# Editing a minibinder against a pentapeptide repeat protein

The target, a pentapeptide repeat-containing protein from Bacteroidota: MMVEKYYLKSLSLNDLKALNGVCHFADCVIDQVELIGVFDIDVPIKMERCIINELKIHSCWFNEGITLKNCIINGYIDYQMGGHNKKPILLYQNVFTGFVNFFDCQFASRVEIVENVFVRGANLFGNLNEGFANTFESELIVSKNIGDLDLDGFGFG

The starting binder, 88 residues long: GYSKEELAEVAFEVRDELGDDRLFVALGFVLVALLFGEESDEEFVKDLRESVREYKRGEITLEELIERFRDKYEDDYEEFKELIEEEE

In silico complex, binder last:
């Protein structure tokens, strides 16, 4: 099942659970995805050709995976303390307009980050000297991305 | 003014008119300005619709279409353009 061509003011974990078996958003405009403060995310998330104003996923552990394809995500993304994914994290052909903070992520399953544009960069491969370098326990495919992925810091402010 | 639902319908219309995901991404900065920038007005919506139609008819290039809305978006598009041009 798919939600398509729809405007969502907000999308919370409770909203995702209420959709029961609906895991795919296509051609949607979403003002805010709000998952901060919820470690275990036990619903699959797939977004394709969406325009997202704020993606709030600090410390989200995507136990059922997450796929973002051909999306435009506006603003700073704080995915600090993330990873712990039991299923793949797949980011394809997206435009991230703000810095993407991957600080202190421990990725437990496959991660594919392919053909994205990181307009303000990311720290996926940065912060090596601070003991919080990201770890990748399974397959990591990172290719044909545009923008720096090895910046240091957290991207605050 | 327009409601967010009405602005989203404009974005869906632009998507349908373009028919190409890569063109949609290229116009994304204008759409973000429309959807989430300062208050959009009837003039912005009208101009965008007209410009998309002109582009589809071959009367303007994609760059010309985007440039028409330069006063609506921030430096993010300029950085994006520089990055994309460096890769080729």
């Amino acid at each position: 099942m798919m939600v398509e061509k729809y405007y969502l003011k907000s999308l919370s974990l409770n909203d995702l659970k209420a959709l029961n078996g609906v895991c795919h958003f296509a051609d949607c405009v979403i003002d805010q995805v709000e998952l901060i403060g919820v470690f275990d995310i036990d619903v699959p998330i797939k977004m394709e050709r969406c325009i997202i104003n704020e993606l709030k996923i600090h410390s989200c552990w995507f136990n059922e995976g997450i796929t973002l394809k051909n999306c435009i995500i506006n603003g700073y993304i704080d995915y600090q303390m993330g990873g712990h994914n039991k299923k793949p994290i797949l980011l394809y052909q997206n435009v991230f307009t703000g810095f993407v903070n991957f600080f202190d992520c421990q990725f437990a399953s496959r991660v594919e980050i392919v053909e994205n544009v990181f307009v303000r960069g990311a720290n996926l491969f940065g912060n090596l000297n601070e003991g919080f370098a990201n770890t990748f326990e399974s397959e990591l495919i990172v290719s044909k991305n545009i923008g720096d992925l090895d910046l240091d810091g957290f991207g605050f402010g | 003014g327009y409601s967010k639902e009405e602005l989203a319908e404009v974005a869906f219309e632009v998507r349908d008119e373009l028919g190409d995901d890569r063109l949609f991404v290229a116009l994304g900065f204008v759409l973000v300005a429309l959807l989430f920038g300062e208050e959009s007005d009837e003039e912005f919506v009208k101009d965008l619709r007209e410009s998309v139609r002109e582009y589809k008819r071959g009367e303007i290039t994609l760059e010309e279409l985007i440039e028409r809305f330069r006063d609506k978006y921030e430096d993010d598009y300029e950085e994006f353009k520089e990055l994309i041009e460096e890769e080729e």

The site spans the target's strands and adjoining loops. Its nonpolar residues include Val29, Ile51, Ile72, Val95, Val119 and Ile146, and its charged ones include Lys5, Asp27, Asp31, Arg49 and Arg120. The binder meets it mainly with helices 1, 2 and 5. Below, target residues are labelled as such, and all others are the binder's.

All structures and binding effects here are computed, not measured.

## Step 1

What do A8F, F36Y and L83M do to the starting design?

Result: Predicted affinity decreases sharply, and the starting design stays. Originally, Ala8 touches target Val29, Phe36 meets target Val29, Asp31 and Asn53, and Leu83 rests on target Val119 and Ile146. The variant cannot be placed reliably, so crowding by the new ring at position 8 is only a guess.

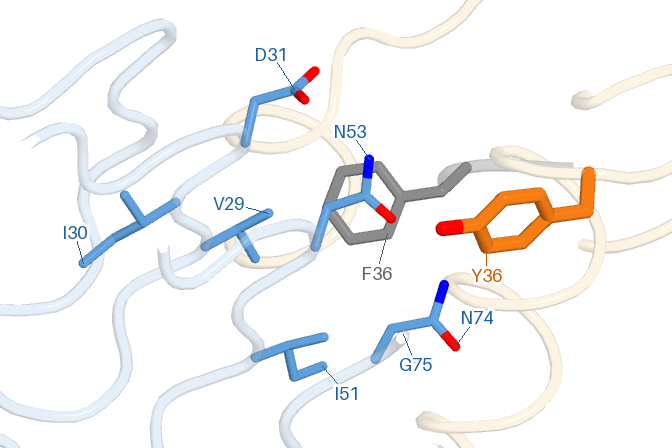
F36Y, overlaid on the earlier pose near target Val29, Asp31 and Asn53, with the old side chain gray, the new one orange and target residues blue. Here and below, any dashes link polar atoms that lie close in one sampled model; only those that persist from model to model count as bonds in the text.

## Step 2

How does the binder fare with V25L in helix 2 and E79I in helix 5?

Result: The pair is expected to help, and both edits are kept. Val25 reaches only target Val95, while the longer leucine also reaches target Asn70, Ile72 and Gln93. Ile79 puts a hydrocarbon in place of an acid against target Val119. Either improvement in packing could explain the gain, which comes despite Leu83 losing its contacts.

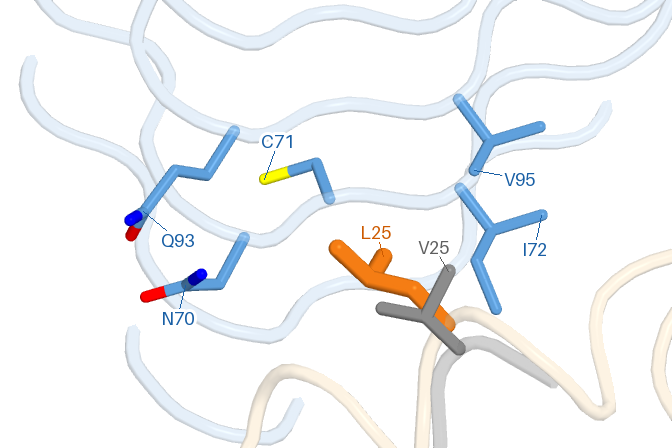
V25L beside target Asn70, Ile72, Gln93 and Val95.

## Step 3

What follows from F24M and L31K, both in helix 2?

Result: The variant is far less likely to bind, by the model, and is dropped. Beforehand, both residues lie against target Ile51, and Phe24 also meets target Ile72. No dependable complex emerges afterward. Burying lysine's charge on this nonpolar patch is a plausible cause, though neither edit is tested alone.

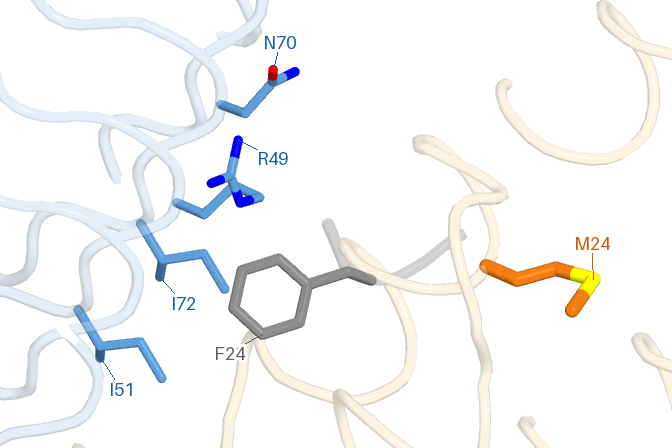
F24M, overlaid on the earlier pose near target Ile51 and Ile72.

## Step 4

What is the effect of F24R with F29W, in the same helix?

Result: The predicted effect is strongly negative, so neither is kept. Position 24 leaves target Ile51 and Ile72 and brings a positive charge close to target Arg49. Trp29 retains the old ring's contacts with target Thr97 and Val119. Charge repulsion seems the likelier problem, but tryptophan's bulk may contribute.

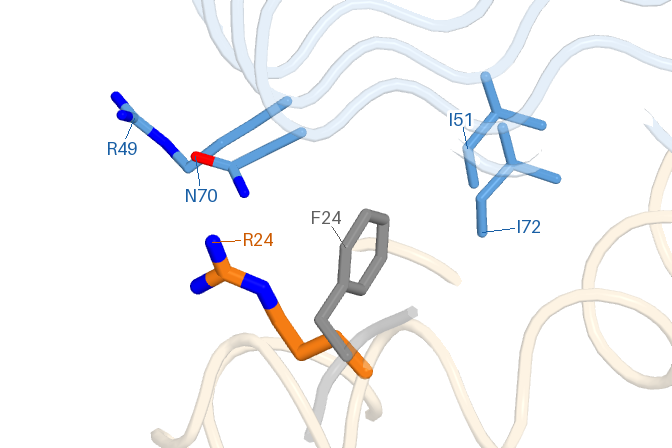
F24R near target Arg49, Ile51 and Ile72.

## Step 5

How do F12W, V30P and E86S affect the complex?

Result: They are predicted to stabilize it, and all three carry forward. In helix 1, Trp12 keeps target Lys5 and Tyr6 as neighbours, gives up target Cys28 and Val29, and forms a hydrogen bond to the backbone of target Asp27. Tryptophan's ring NH, which phenylalanine lacks, may explain the gain. Pro30 has no lasting target contact and Ser86 only grazes target Ile146, but indirect effects are possible: Asp21, for instance, gains a salt bridge to target Arg49.

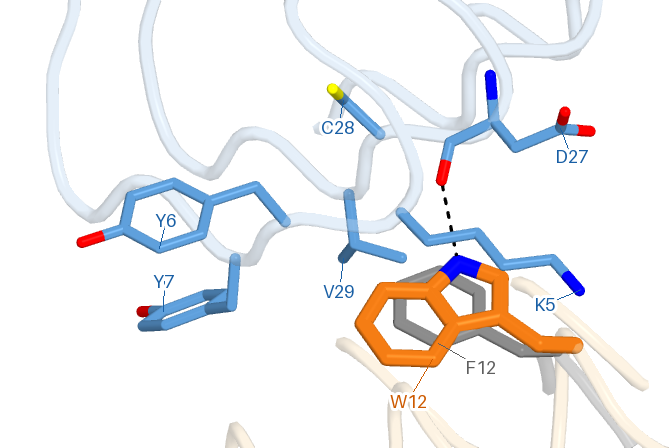
F12W beside target Lys5, Tyr6 and Asp27.

## Step 6

What happens with R15F, D21L and L25F?

Result: Predicted affinity falls steeply, and the edits are discarded. Two salt bridges disappear, from Arg15 to target Asp27 and from Asp21 to target Arg49. Phe15 turns to target Ile51, Leu21 hardly reaches the surface, and Phe25 loses target Asn70 and Ile72 while adding target Asn94. Nonpolar replacements probably suit this charged patch poorly.

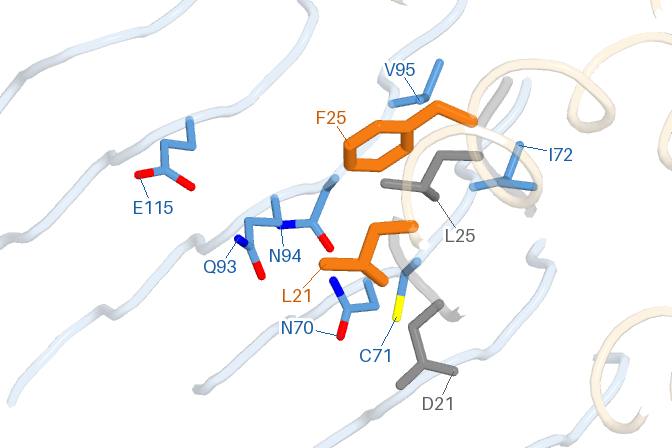
L25F and D21L near target Asn70, Gln93, Asn94 and Val95.

## Step 7

What comes of replacing two aromatic rings through F24N and F80M?

Result: Predicted affinity is about unchanged, and the best design so far stands. Asn24 loses target Ile51 and only brushes target Ile72, while Met80 keeps target Val95 but loses target Val119. The ring at 24 thus appears dispensable, so its loss alone is unlikely to explain steps 3 and 4.

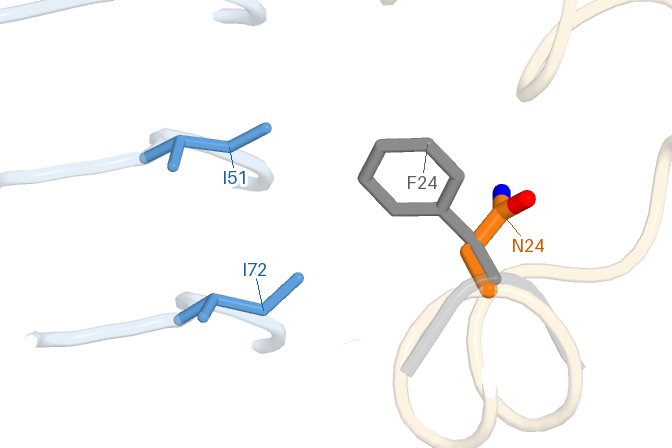
F24N beside target Ile51 and Ile72.

## Step 8

How does the design respond to A8I in helix 1 and L35S in helix 2?

Result: These edits are expected to hurt and are left behind. Ile8 adds target Tyr7 to alanine's contact with target Val29, but Glu5 loses its hold on that tyrosine. Small, polar Ser35 scarcely reaches target Val29 and Ile51, which leucine covers. Lost nonpolar packing, crowding at position 8 or both could be responsible.

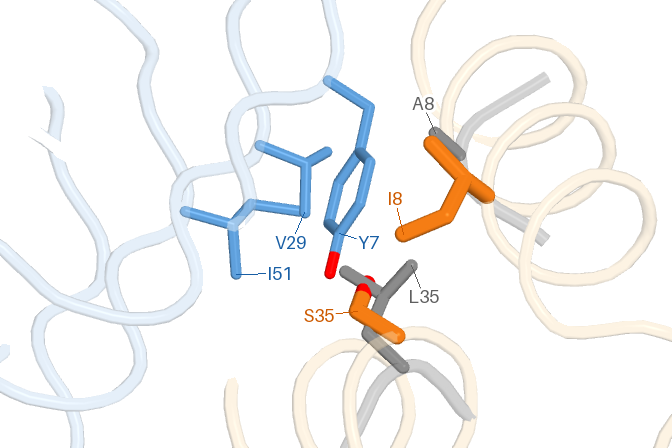
A8I and L35S near target Tyr7, Val29 and Ile51.

## Step 9

What do F29M in helix 2 and V52A in helix 3 bring?

Result: Predicted affinity increases, making this the best design so far. Met29 stays on target Thr97 without phenylalanine's contact to target Val119, and position 52 has no steady partner on the target either way. Lys4 gains a salt bridge to target Asp31, while Asp16 and Asp21 lose theirs. These contacts do not clearly explain the gain.

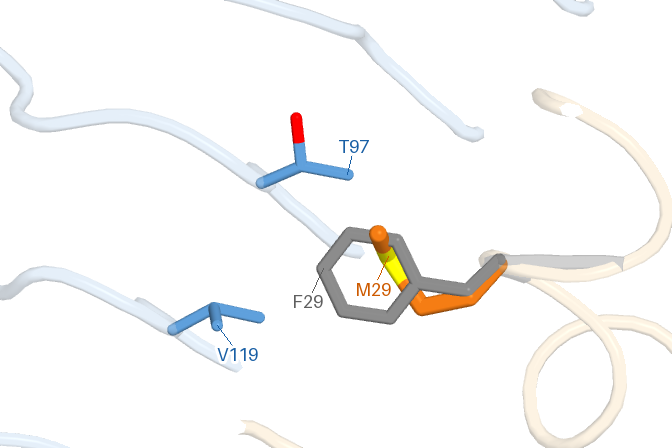
F29M near target Thr97 and Val119.

## Step 10

Do E54A in helix 3 and L83Y in helix 5 shift the prediction?

Result: The predicted effect is neutral, and neither is adopted. Position 54 stays out of the interface. Tyr83 lies against target Val117 and Ile146, as leucine now does, suggesting room for a ring but little reward for one.

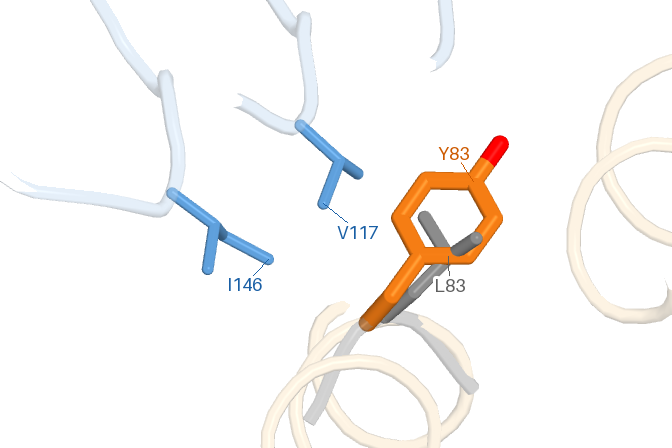
L83Y beside target Val117 and Ile146.

## Step 11

What happens when K46R and E82R introduce two arginines?

Result: By the model, binding is about as likely as before, so the edits are not kept. Position 46, in helix 3, makes no regular target contact. Position 82, in helix 5, touches target Ile146 with either charge, probably through the side chain's hydrocarbon stem.

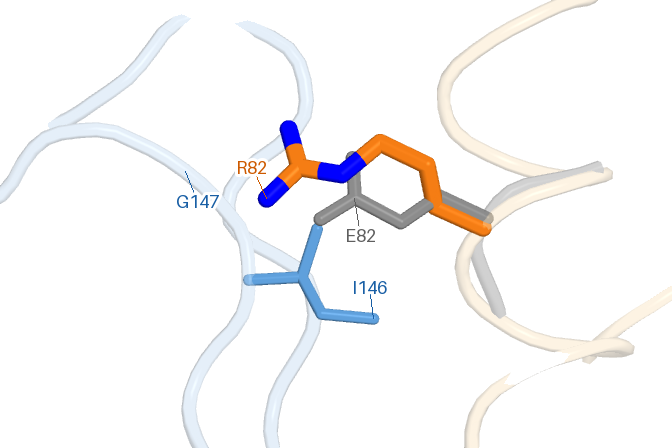
E82R near target Ile146 and Gly147.

## Step 12

How do D21H and F80L affect the complex?

Result: They are predicted to destabilize it greatly and are rejected. His21 keeps aspartate's contacts with target Arg49 and Asn70 and adds a hydrogen bond to the latter's backbone. Leu80 only skims target Val95 and Val119, where phenylalanine sits firmly. Since Met80 holds target Val95 in the neutral step 7, loosening both contacts may matter, as may a bulkier residue at 21.

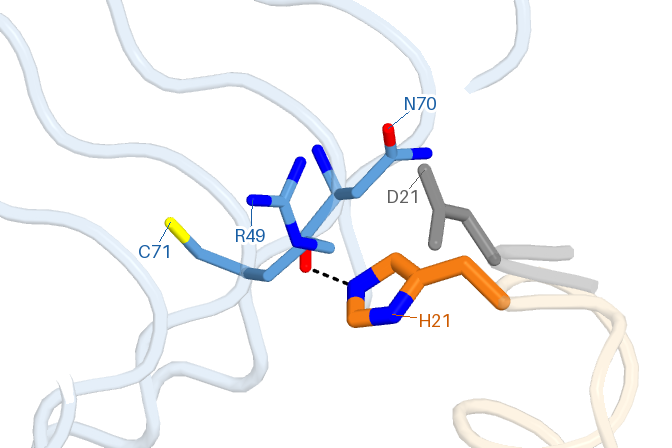
D21H beside target Arg49, Asn70 and Cys71.

## Step 13

What is the outcome of K4F in helix 1 with I79F in helix 5?

Result: A large decrease in predicted affinity rules the pair out. Phe4 keeps target Tyr7 and adds target Val29, but cannot form lysine's salt bridge to target Asp31. Phe79 meets target Val117, Val119 and Ile146, just as isoleucine does. Phe36 also loses target Ile30 and Ile51, so a shifted fit may compound the missing charge pair.

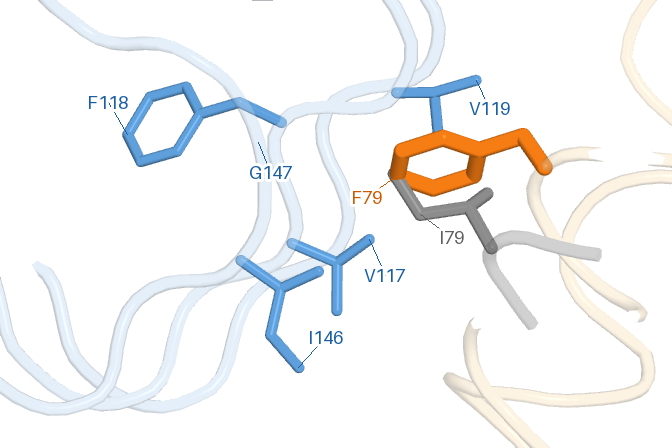
I79F near target Val117, Val119 and Ile146.

## Step 14

What does E82R do alongside the loop edit S40V?

Result: Predicted affinity holds level, and the design stays as it is. Neither serine nor valine at 40 engages the target consistently, and Arg82 again preserves glutamate's contact with target Ile146.

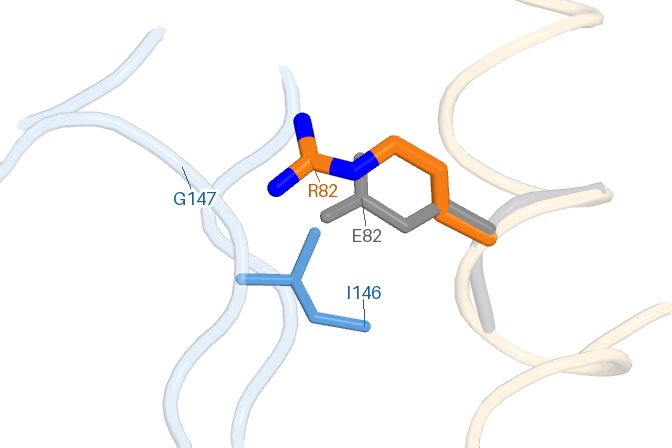
E82R beside target Ile146 and Gly147.

## Step 15

How does the binder fare with A8V, W12Y and V32N?

Result: The predicted effect is negative, and none is retained. Val8 touches target Tyr7 as well as target Val29, and Glu5 loses that tyrosine, echoing step 8. Tyr12 moves the backbone hydrogen bond from target Asp27 to target Tyr6. Asn32, like valine, meets target Asn74. The helix 1 changes offer a plausible explanation, but no edit is isolated.

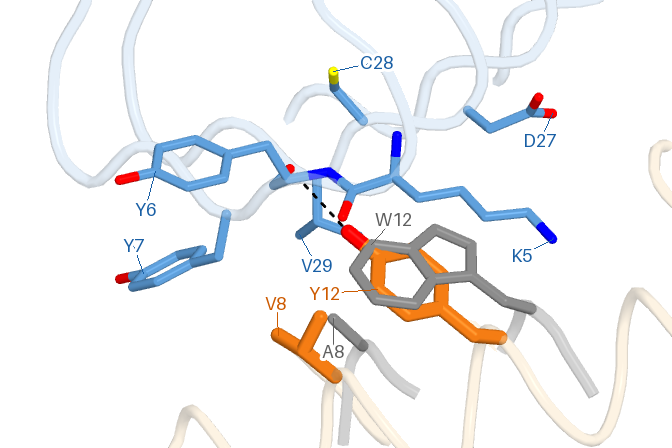
W12Y and A8V near target Tyr6, Tyr7, Asp27 and Val29.

## Step 16

What does combining E82R with L83Y do?

Result: It is expected neither to help nor to hurt, and is not carried forward. Tyr83 maintains leucine's contacts with target Val117 and Ile146, while Arg82 touches that isoleucine more lightly than glutamate does. This part of helix 5 appears permissive.

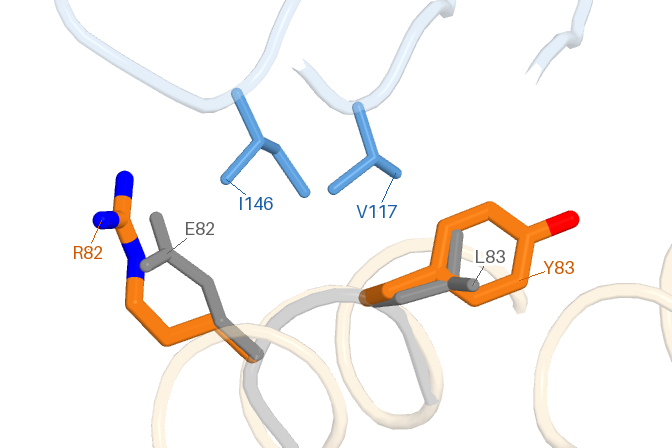
L83Y and E82R near target Val117 and Ile146.

## Step 17

What follows from R15K, D21P and L25I?

Result: Predicted affinity is essentially the same, so the best design so far remains. Lys15 preserves the salt bridge to target Asp27, Pro21 still meets target Arg49 and Asn70, and Ile25 keeps leucine's partners while adding target Asn94. An acid at 21 therefore seems optional, at least in this combination.

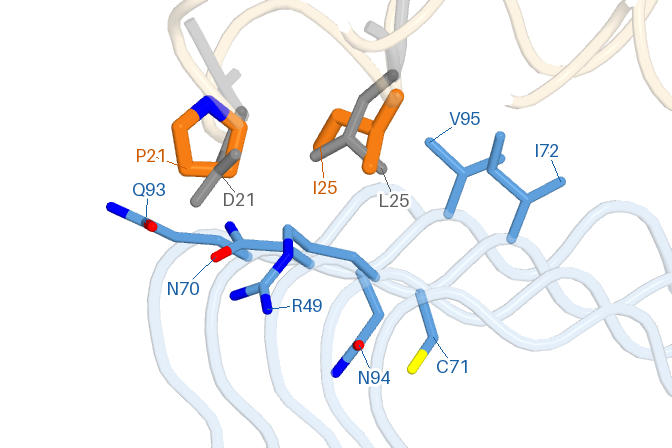
L25I and D21P near target Arg49, Asn70, Ile72 and Val95.

## The overall best design

Steps 2, 5 and 9 supply F12W, V25L, F29M, V30P, V52A, E79I and E86S. By the model, the resulting design is far more likely to bind than the start, and its interface is predicted with confidence.

Its sequence: GYSKEELAEVAWEVRDELGDDRLFLALGMPLVALLFGEESDEEFVKDLRESAREYKRGEITLEELIERFRDKYEDDYEIFKELIESEE

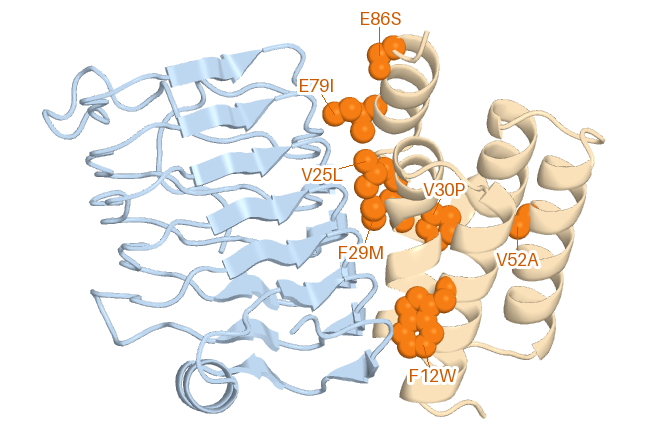
The final complex, with the target pale blue, the binder pale orange and side chains that differ from the start as orange spheres.

## What this target wants from a binder

The predictions favor a broad nonpolar face with matching charges alongside, although every step combines edits, so preferences at single positions are inferences.

On helix 2, they favor leucine or isoleucine at 25, reaching target Ile72 and Val95, and nonpolar Leu31, Leu35 and Phe36 over the patch around target Val29 and Ile51. Methionine suits position 29. On helix 5, isoleucine at 79 and phenylalanine or methionine at 80 suit the region of target Val95 and Val119.

On helix 1, they favor a small alanine at 8, tryptophan at 12 for its hydrogen bond to the target backbone, and positive side chains at 4 and 15 near target Asp31 and Asp27. Elsewhere, Pro21, Asn24, Arg82 and Tyr83 are tolerated without predicted benefit.

The changes to avoid are those that accompany predicted losses: positive charge at 24 or 31, larger residues at 8, serine at 35, leucine or histidine at 21, leucine at 80, and phenylalanine at 4, 15, 25 or 79.